Biochemist: How does a small helical protein grip a surface where oily side chains, which favor burial, sit among polar and charged groups that need water or a partner? That is the problem at this site on a sterol-binding domain-containing protein from Ahrensiaceae.

The target sequence: MSQTRPADPTVRQIIAAMPERFNAEVAGPLKAIIQFRLDGEQGGEWYADIADGKCALIEGRRDDASITLKMAAATYVDMVMGRITGQNAFFTRKLTYKGDISLAIRLHKLFRPPEAAELEASA

The starting minibinder: QKKKKKKKKKNKKAQKLVKKVLKKAKKELKKLVKKKKKGGDVKKIKKIAEKLFELTSEFLSENEGAGVDEELLDEIWELMEEIFDD

Here is the predicted structure of the unmutated complex.
């Protein structure tokens, strides 16, 4: 019963805003599939399909992902809200990866923190 | 009070070890950056850097209670970015 202030955004709200948070300038000619596996409440599987400076977000799993990121859904929200950096999450094992380390290193620059309007528009 | 001092001294030893390991990882990554700039084998350099990065992460996870120098972590991350920047 700790909902006396505006609650954190849901995982679905954050994921829906992910394409608009994508930094095409940082990505450049990057072509990659980034698989997210979020555990726990609000968890699920989504992948980002990045090509031609665009990012599409699709619910589901790809076996050919360039990198797979695994973390608790709560960790994902904490990272997006700035409570923990992705670097710290990696070094403390709250976020693990399998695949292309160069993508893992760049992730914090590929997606910007969401703006409030983006989270409200995420239907 | 003497029990507190003994525990604090043990934590201080762990903090020094963590800092020493991180500084060594940083030094090794700097060498890899120099090798890359001199035209070294990029695939080999990236493999070594990745292994060092994972060993560093494993070491930090085993020593969470010791605390960590965030500036050293940021520097290590930046060196990794430089190594993997094509």
């Amino acid at each position: 019963m700790s909902q006396t202030r505006p609650a954190d955004p849901t995982v679905r709200q954050i994921i829906a805003a992910m394409p608009e948070r994508f930094n095409a300038e940082v990505a450049g000619p990057l072509k990659a599939i980034i698989q997210f596996r979020l555990d726990g409440e609000q968890g699920g599987e989504w992948y980002a399909d990045i090509a031609d400076g665009k990012c599409a977000l699709i619910e589901g799993r790809r076996d050919d992902a360039s990198i797979t990121l695994k973390m608790a859904a709560a960790t994902y929200v904490d990272m997006v809200m700035g409570r923990i950096t992705g670097q710290n999450a990696f070094f403390t094992r709250k976020l693990t990866y399998k695949g292309d380390i160069s993508l893992a290193i760049r992730l914090h620059k590929l997606f910007r923190p969401p703006e409030a309007a983006e989270l409200e528009a995420s239907a | 009070q003497k029990k507190k001092k003994k525990k604090k001294k043990k934590n201080k030893k762990a903090q020094k070890l963590v800092k020493k390991v991180l500084k060594k990882a940083k030094k090794e990554l700097k060498k890899l950056v120099k090798k890359k700039k001199k035209g070294g084998d990029v695939k080999k350099i990236k493999k070594i850097a990745e292994k060092l990065f994972e060993l560093t992460s494993e070491f930090l996870s085993e020593n969470e209670g010791a605390g960590v120098d965030e500036e050293l972590l940021d520097e290590i991350w930046e060196l990794m970015e430089e190594i993997f920047d094509d």

Structural biologist: Every structure and binding outcome here is computed, not measured. The binder's second and third helices face a mostly helical patch around target Phe91, Ile101 and Ile105.

Biochemist: What do p.Glu54Met, p.Thr56Val and p.Leu73Ile do to the binder?

Structural biologist: Predicted binding is essentially unchanged, so the starting design remains the parent, our best so far. Val56 meets target Phe91 more fully than threonine, Ile73 preserves leucine's contact there, and position 54 still only grazes target Tyr97.

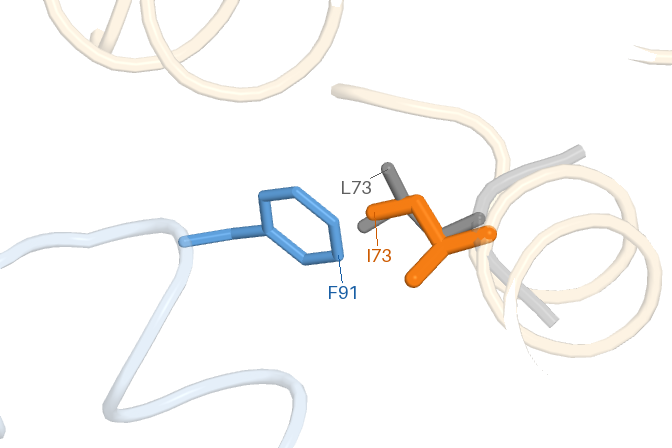
Mutation p.Leu73Ile beside target Phe91, with the old side chain gray, the new orange and target residues blue. Here and below, any dashes link polar atoms that lie close in one sampled model; the text counts only contacts that most of the models share.

Biochemist: And p.Glu50Leu, p.Leu73Arg and p.Glu81Leu?

Structural biologist: They are predicted to impair binding, leaving no reliable pose. Leucine cannot reproduce Glu81's hydrogen bond to target His108 or salt bridge to Lys109, and Arg73 puts charge where leucine met target Phe91. Either might contribute.

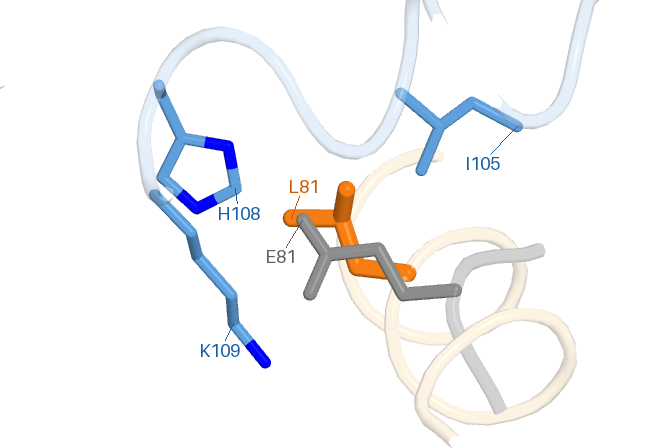
Mutation p.Glu81Leu with target Ile105, His108 and Lys109.

Biochemist: What about p.Glu50Tyr, p.Ser57Leu and p.Glu70Thr?

Structural biologist: This mutant is a poorer predicted binder, with uncertain placement. Leucine may crowd the spot where Ser57 skimmed target Phe90 and Phe91, while threonine may fall short of Glu70's hydrogen-bond partner, target Asn88.

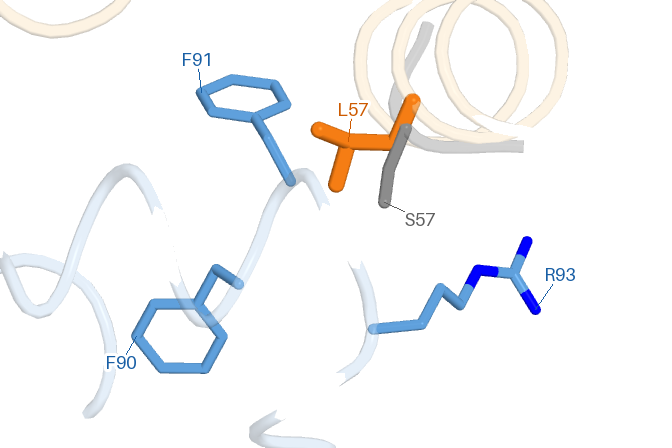
Mutation p.Ser57Leu, overlaid on the parent's pose, with target Phe90, Phe91 and Arg93.

Biochemist: Suppose we combine p.Glu50Trp, p.Thr56Ile and p.Leu73Ala.

Structural biologist: That is expected to reduce affinity. No dependable pose emerges, but tryptophan is much bulkier than the glutamate beside target Ile101, and Ala73 offers target Phe91 less surface than leucine.

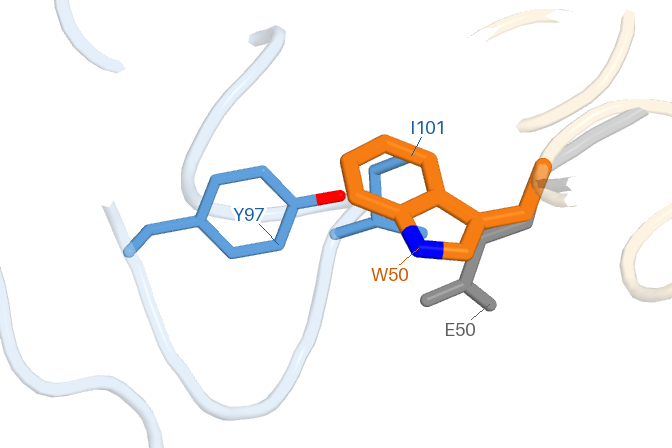
Mutation p.Glu50Trp, superimposed on the parent's pose, with target Tyr97 and Ile101.

Biochemist: How do p.Phe53Leu, p.Glu58Ile and p.Glu81Arg fare?

Structural biologist: Expected affinity holds about level, and the parent stays. Position 53 keeps target Phe91 while trading Ile101 for Phe90, and Ile58 brushes target Arg93. Arg81 rests against target His108 without glutamate's polar bonds, so those appear dispensable in this combination.

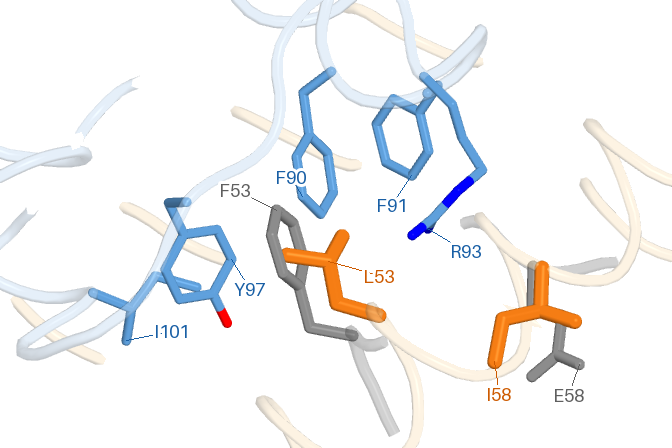
Mutations p.Phe53Leu and p.Glu58Ile with target Phe90, Phe91, Arg93, Tyr97 and Ile101.

Biochemist: And p.Glu50Asp, p.Phe53Ser and p.Phe84Pro?

Structural biologist: We expect a weaker binder, and its position is unresolved. The two lost rings covered target Phe91, Ile101, Ser102 and Ile105. Serine offers little nonpolar surface, and proline may disturb the third helix.

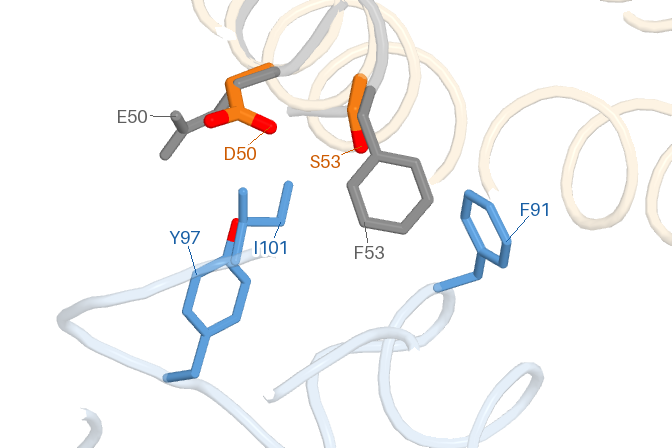
Mutations p.Phe53Ser and p.Glu50Asp, placed on the parent's pose, with target Phe91, Tyr97 and Ile101.

Biochemist: What happens with p.Leu60Arg, p.Leu73Asn and p.Trp77Val?

Structural biologist: Binding is predicted to be impaired, with no trustworthy arrangement. Both leucines against target Phe91 become polar. Valine probably cannot replace Trp77, which spans target Gln87, Phe90, Phe91 and Ile105 and hydrogen-bonds to the Ile105 backbone.

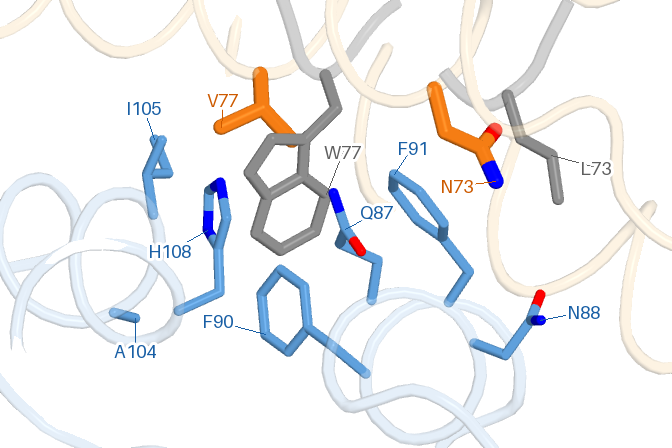
Mutations p.Trp77Val and p.Leu73Asn near target Gln87, Asn88, Phe90, Phe91 and Ile105.

Biochemist: Take p.Glu54Lys, p.Glu70Leu and p.Ile76Val.

Structural biologist: The mutant is a comparable predicted binder and is not retained. Positions 54 and 76 remain marginal contacts with target Tyr97 and Phe91, respectively. Leu70 gives up the hydrogen bond to target Asn88, suggesting that this parent can manage without it.

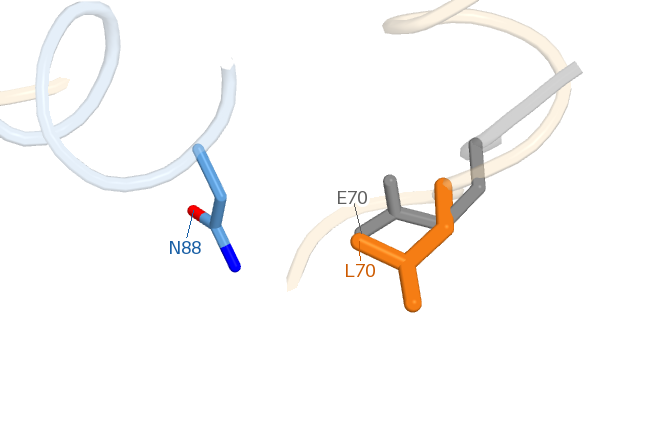
Mutation p.Glu70Leu beside target Asn88.

Biochemist: What of p.Ser57Ala, p.Leu60Asn and p.Ile76Met?

Structural biologist: Together they are expected to enhance affinity, and this becomes the parent. Ala57 and Met76 settle against target Phe91, which their predecessors only skimmed. Asn60 exchanges leucine's nonpolar contact for a hydrogen bond to that residue's backbone, and binder Glu50 gains one to target Tyr97. Engaging both ring and backbone plausibly helps, though the credit cannot be divided.

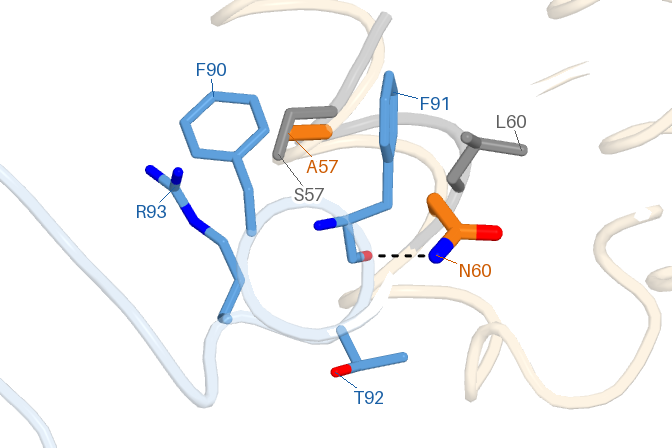
Mutations p.Ser57Ala and p.Leu60Asn with target Phe90, Phe91, Thr92 and Arg93.

Biochemist: From there, p.Leu22Ile, p.Glu54Met and p.Asn60Arg?

Structural biologist: They are predicted to impair binding. Ile22, in the first helix, loses leucine's contact with target Phe91. Met54 and Arg60 still touch the target, but forfeit hydrogen bonds to its Tyr97 and Phe91 backbone, respectively. Added contact between Met54 and target Phe90 apparently cannot compensate.

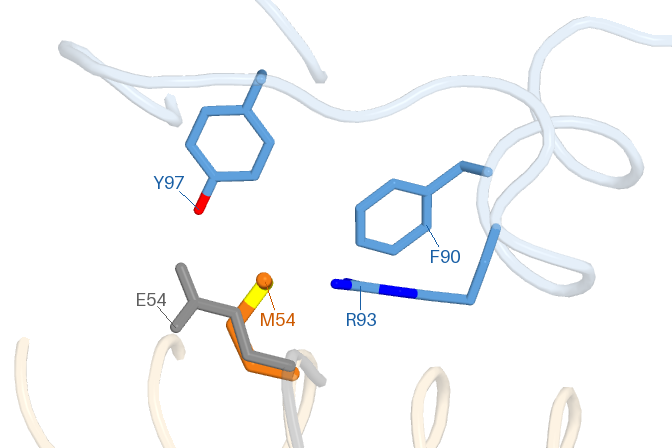
Mutation p.Glu54Met with target Phe90, Arg93 and Tyr97.

Biochemist: How about p.Glu70Tyr, p.Glu81Arg and p.Phe84Leu?

Structural biologist: A weaker binder is expected. Tyr70 loses the hydrogen bond to target Asn88, and Leu84 no longer reaches target Ile101. Arg81 replaces the salt bridge with like charge beside target Lys109, although an earlier mutant tolerated that arginine. Binder Glu50 also loses its bond to target Tyr97 and approaches the similarly charged Asp100.

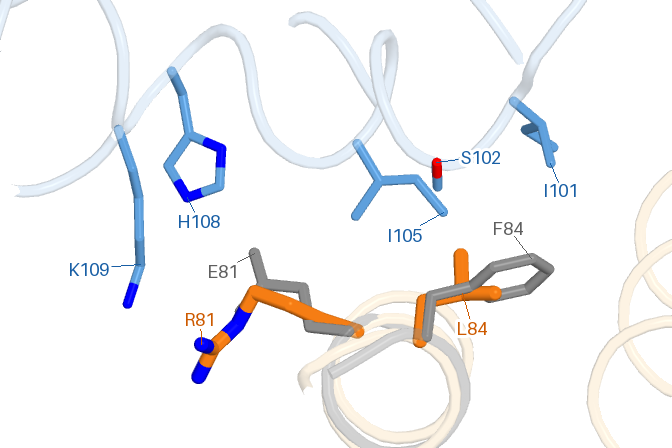
Mutations p.Glu81Arg and p.Phe84Leu with target Ile101, Ser102, Ile105, His108 and Lys109.

Biochemist: And p.Leu22Phe, p.Glu70Asp and p.Met80Leu?

Structural biologist: This is a far better predicted binder, and it takes over as parent. Phe22 keeps the contact with target Phe91, now between two aromatic residues. Asp70 holds target Asn88 with a shorter, less flexible side chain. Leu80 only brushes target Phe91 and Ile105, whereas methionine lay against Ile105. These contacts do not explain so large a gain.

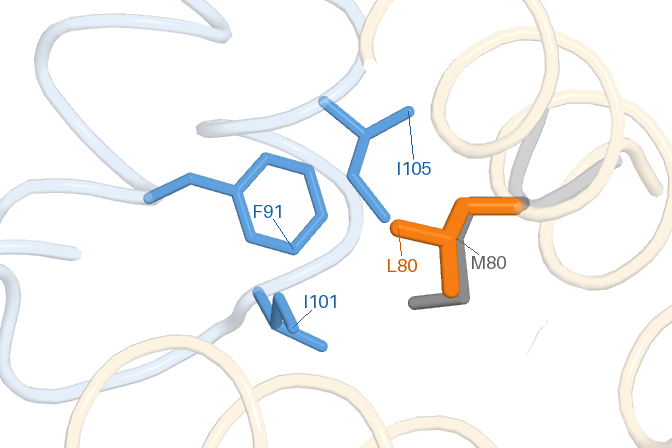
Mutation p.Met80Leu with target Phe91, Ile101 and Ile105.

Biochemist: What follows from p.Ala57Phe, p.Ser61Met and p.Leu73Ile?

Structural biologist: Expected affinity is sharply reduced, and the pose becomes uncertain. Ala57 fitted against target Phe91 and Arg93, Ser61 against Arg93, and Leu73 against Asn88 and Phe91. Since Ile73 was tolerated earlier, crowding at 57 or 61 is the likelier cause.

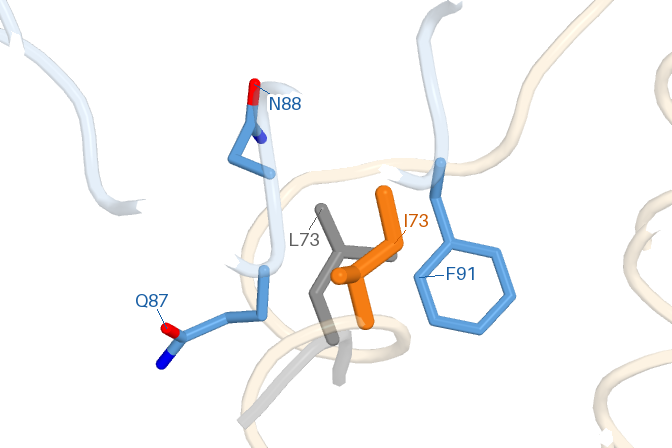
Mutation p.Leu73Ile with target Gln87, Asn88 and Phe91.

Biochemist: Consider p.Phe22Tyr, p.Asn60Tyr and p.Phe84Ile.

Structural biologist: The result is expected to be a much weaker binder. Tyr60 lies against target Thr92 and loses asparagine's bond to the Phe91 backbone, though Tyr22 gains one while keeping its packing. Ile84 touches the same target residues as phenylalanine. The contacts leave the size of the drop unexplained.

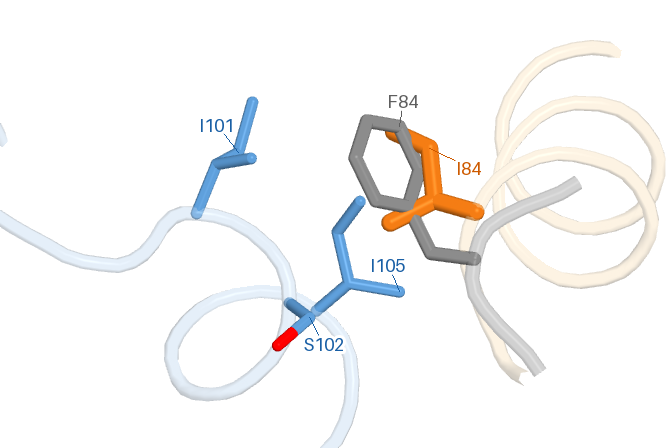
Mutation p.Phe84Ile with target Ile101, Ser102 and Ile105.

Biochemist: And p.Asp74Thr, p.Trp77Glu and p.Glu81Ile?

Structural biologist: These are predicted to impair binding severely. Thr74 preserves a hydrogen bond to target Gln87. Glu77 bonds to target His108 but abandons Phe90, Phe91 and Ile105, probably a costly loss of nonpolar cover. Ile81 surrenders glutamate's bonds to target His108 and Lys109, and binder Ala57 loses target Arg93.

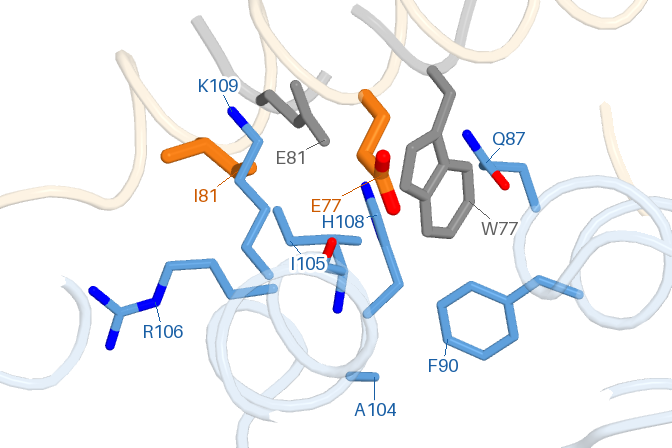
Mutations p.Trp77Glu and p.Glu81Ile near target Gln87, Phe90, Ile105, His108 and Lys109.

Biochemist: What do p.Leu17Ala, p.Glu50Lys and p.Glu58Lys bring?

Structural biologist: They are predicted to improve binding, giving a new parent. Lys50 keeps glutamate's contact with target Ile101 but drops the bond to Tyr97, while binder Trp77 regains its bond to the target Ile105 backbone. Position 17 stays off the interface, and 58 still grazes target Arg93. Positive charge may suit nearby target Asp100, but no salt bridge appears.

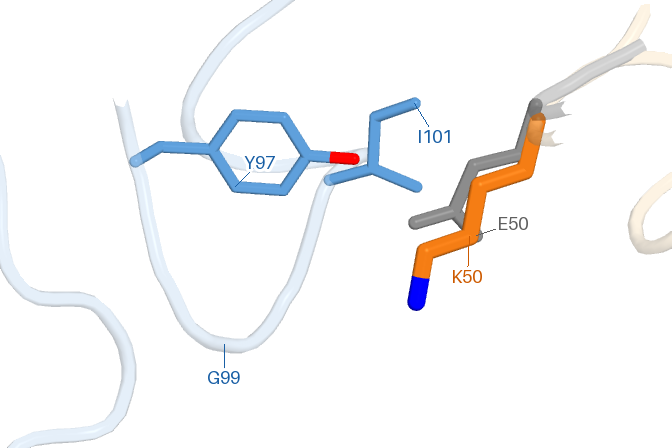
Mutation p.Glu50Lys with target Tyr97, Gly99 and Ile101.

Biochemist: And p.Lys8Ser, p.Phe22Gln and p.Val68Pro?

Structural biologist: That makes a poorer predicted binder. Gln22 loses target Phe91, the likeliest cause, and binder Ala57 loses target Arg93. Position 8 remains outside the interface. Pro68, in a loop, newly touches target Thr92, and binder Thr56, Lys58 and Leu80 gain packing, apparently without making up the deficit.

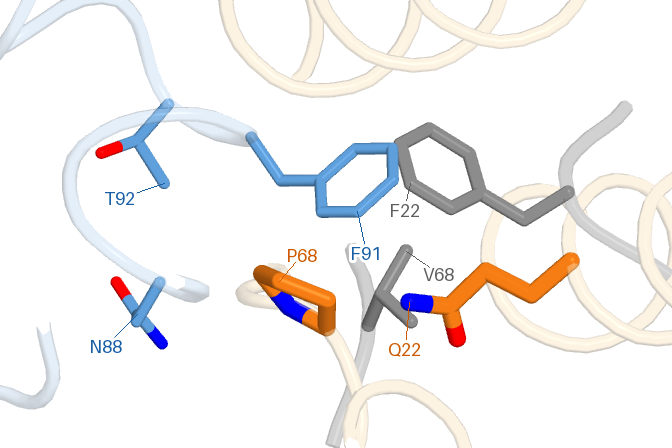
Mutations p.Val68Pro and p.Phe22Gln with target Asn88, Phe91 and Thr92.

Biochemist: Which design comes out best overall?

Structural biologist: The parent carrying p.Leu17Ala, p.Leu22Phe, p.Glu50Lys, p.Ser57Ala, p.Glu58Lys, p.Leu60Asn, p.Glu70Asp, p.Ile76Met and p.Met80Leu. It is expected to be a far stronger binder than the start, with a confidently modelled interface.

Its sequence: QKKKKKKKKKNKKAQKAVKKVFKKAKKELKKLVKKKKKGGDVKKIKKIAKKLFELTAKFNSENEGAGVDDELLDEMWELLEEIFDD

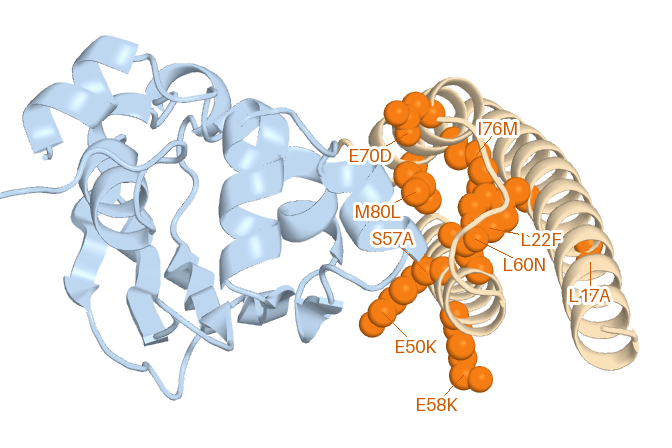
The final complex, with the target pale blue, the binder pale orange and side chains differing from the start as orange spheres.

Biochemist: So what does this target want?

Structural biologist: The predictions favor surrounding target Phe91 with nonpolar side chains: binder Phe22, Phe53, Ala57, Leu73, Met76 and Trp77. Binder Trp77 and Phe84 also cover target Ile105, while Lys50, Phe53 and Phe84 meet target Ile101.

Around that core, they favor polar partners: binder Asn60 for the target's Phe91 backbone, Glu54 for its Tyr97, Asp70 for its Asn88, Asp74 for its Gln87, and Glu81 for its His108 and Lys109. Some of these bonds appear expendable.

They disfavor bulk at binder positions 57 and 61, arginine or tyrosine at 60, polar replacements at 22, 53 or 73, and shrinking Trp77 or Phe84. Because mutations always come in groups, each preference remains an inference.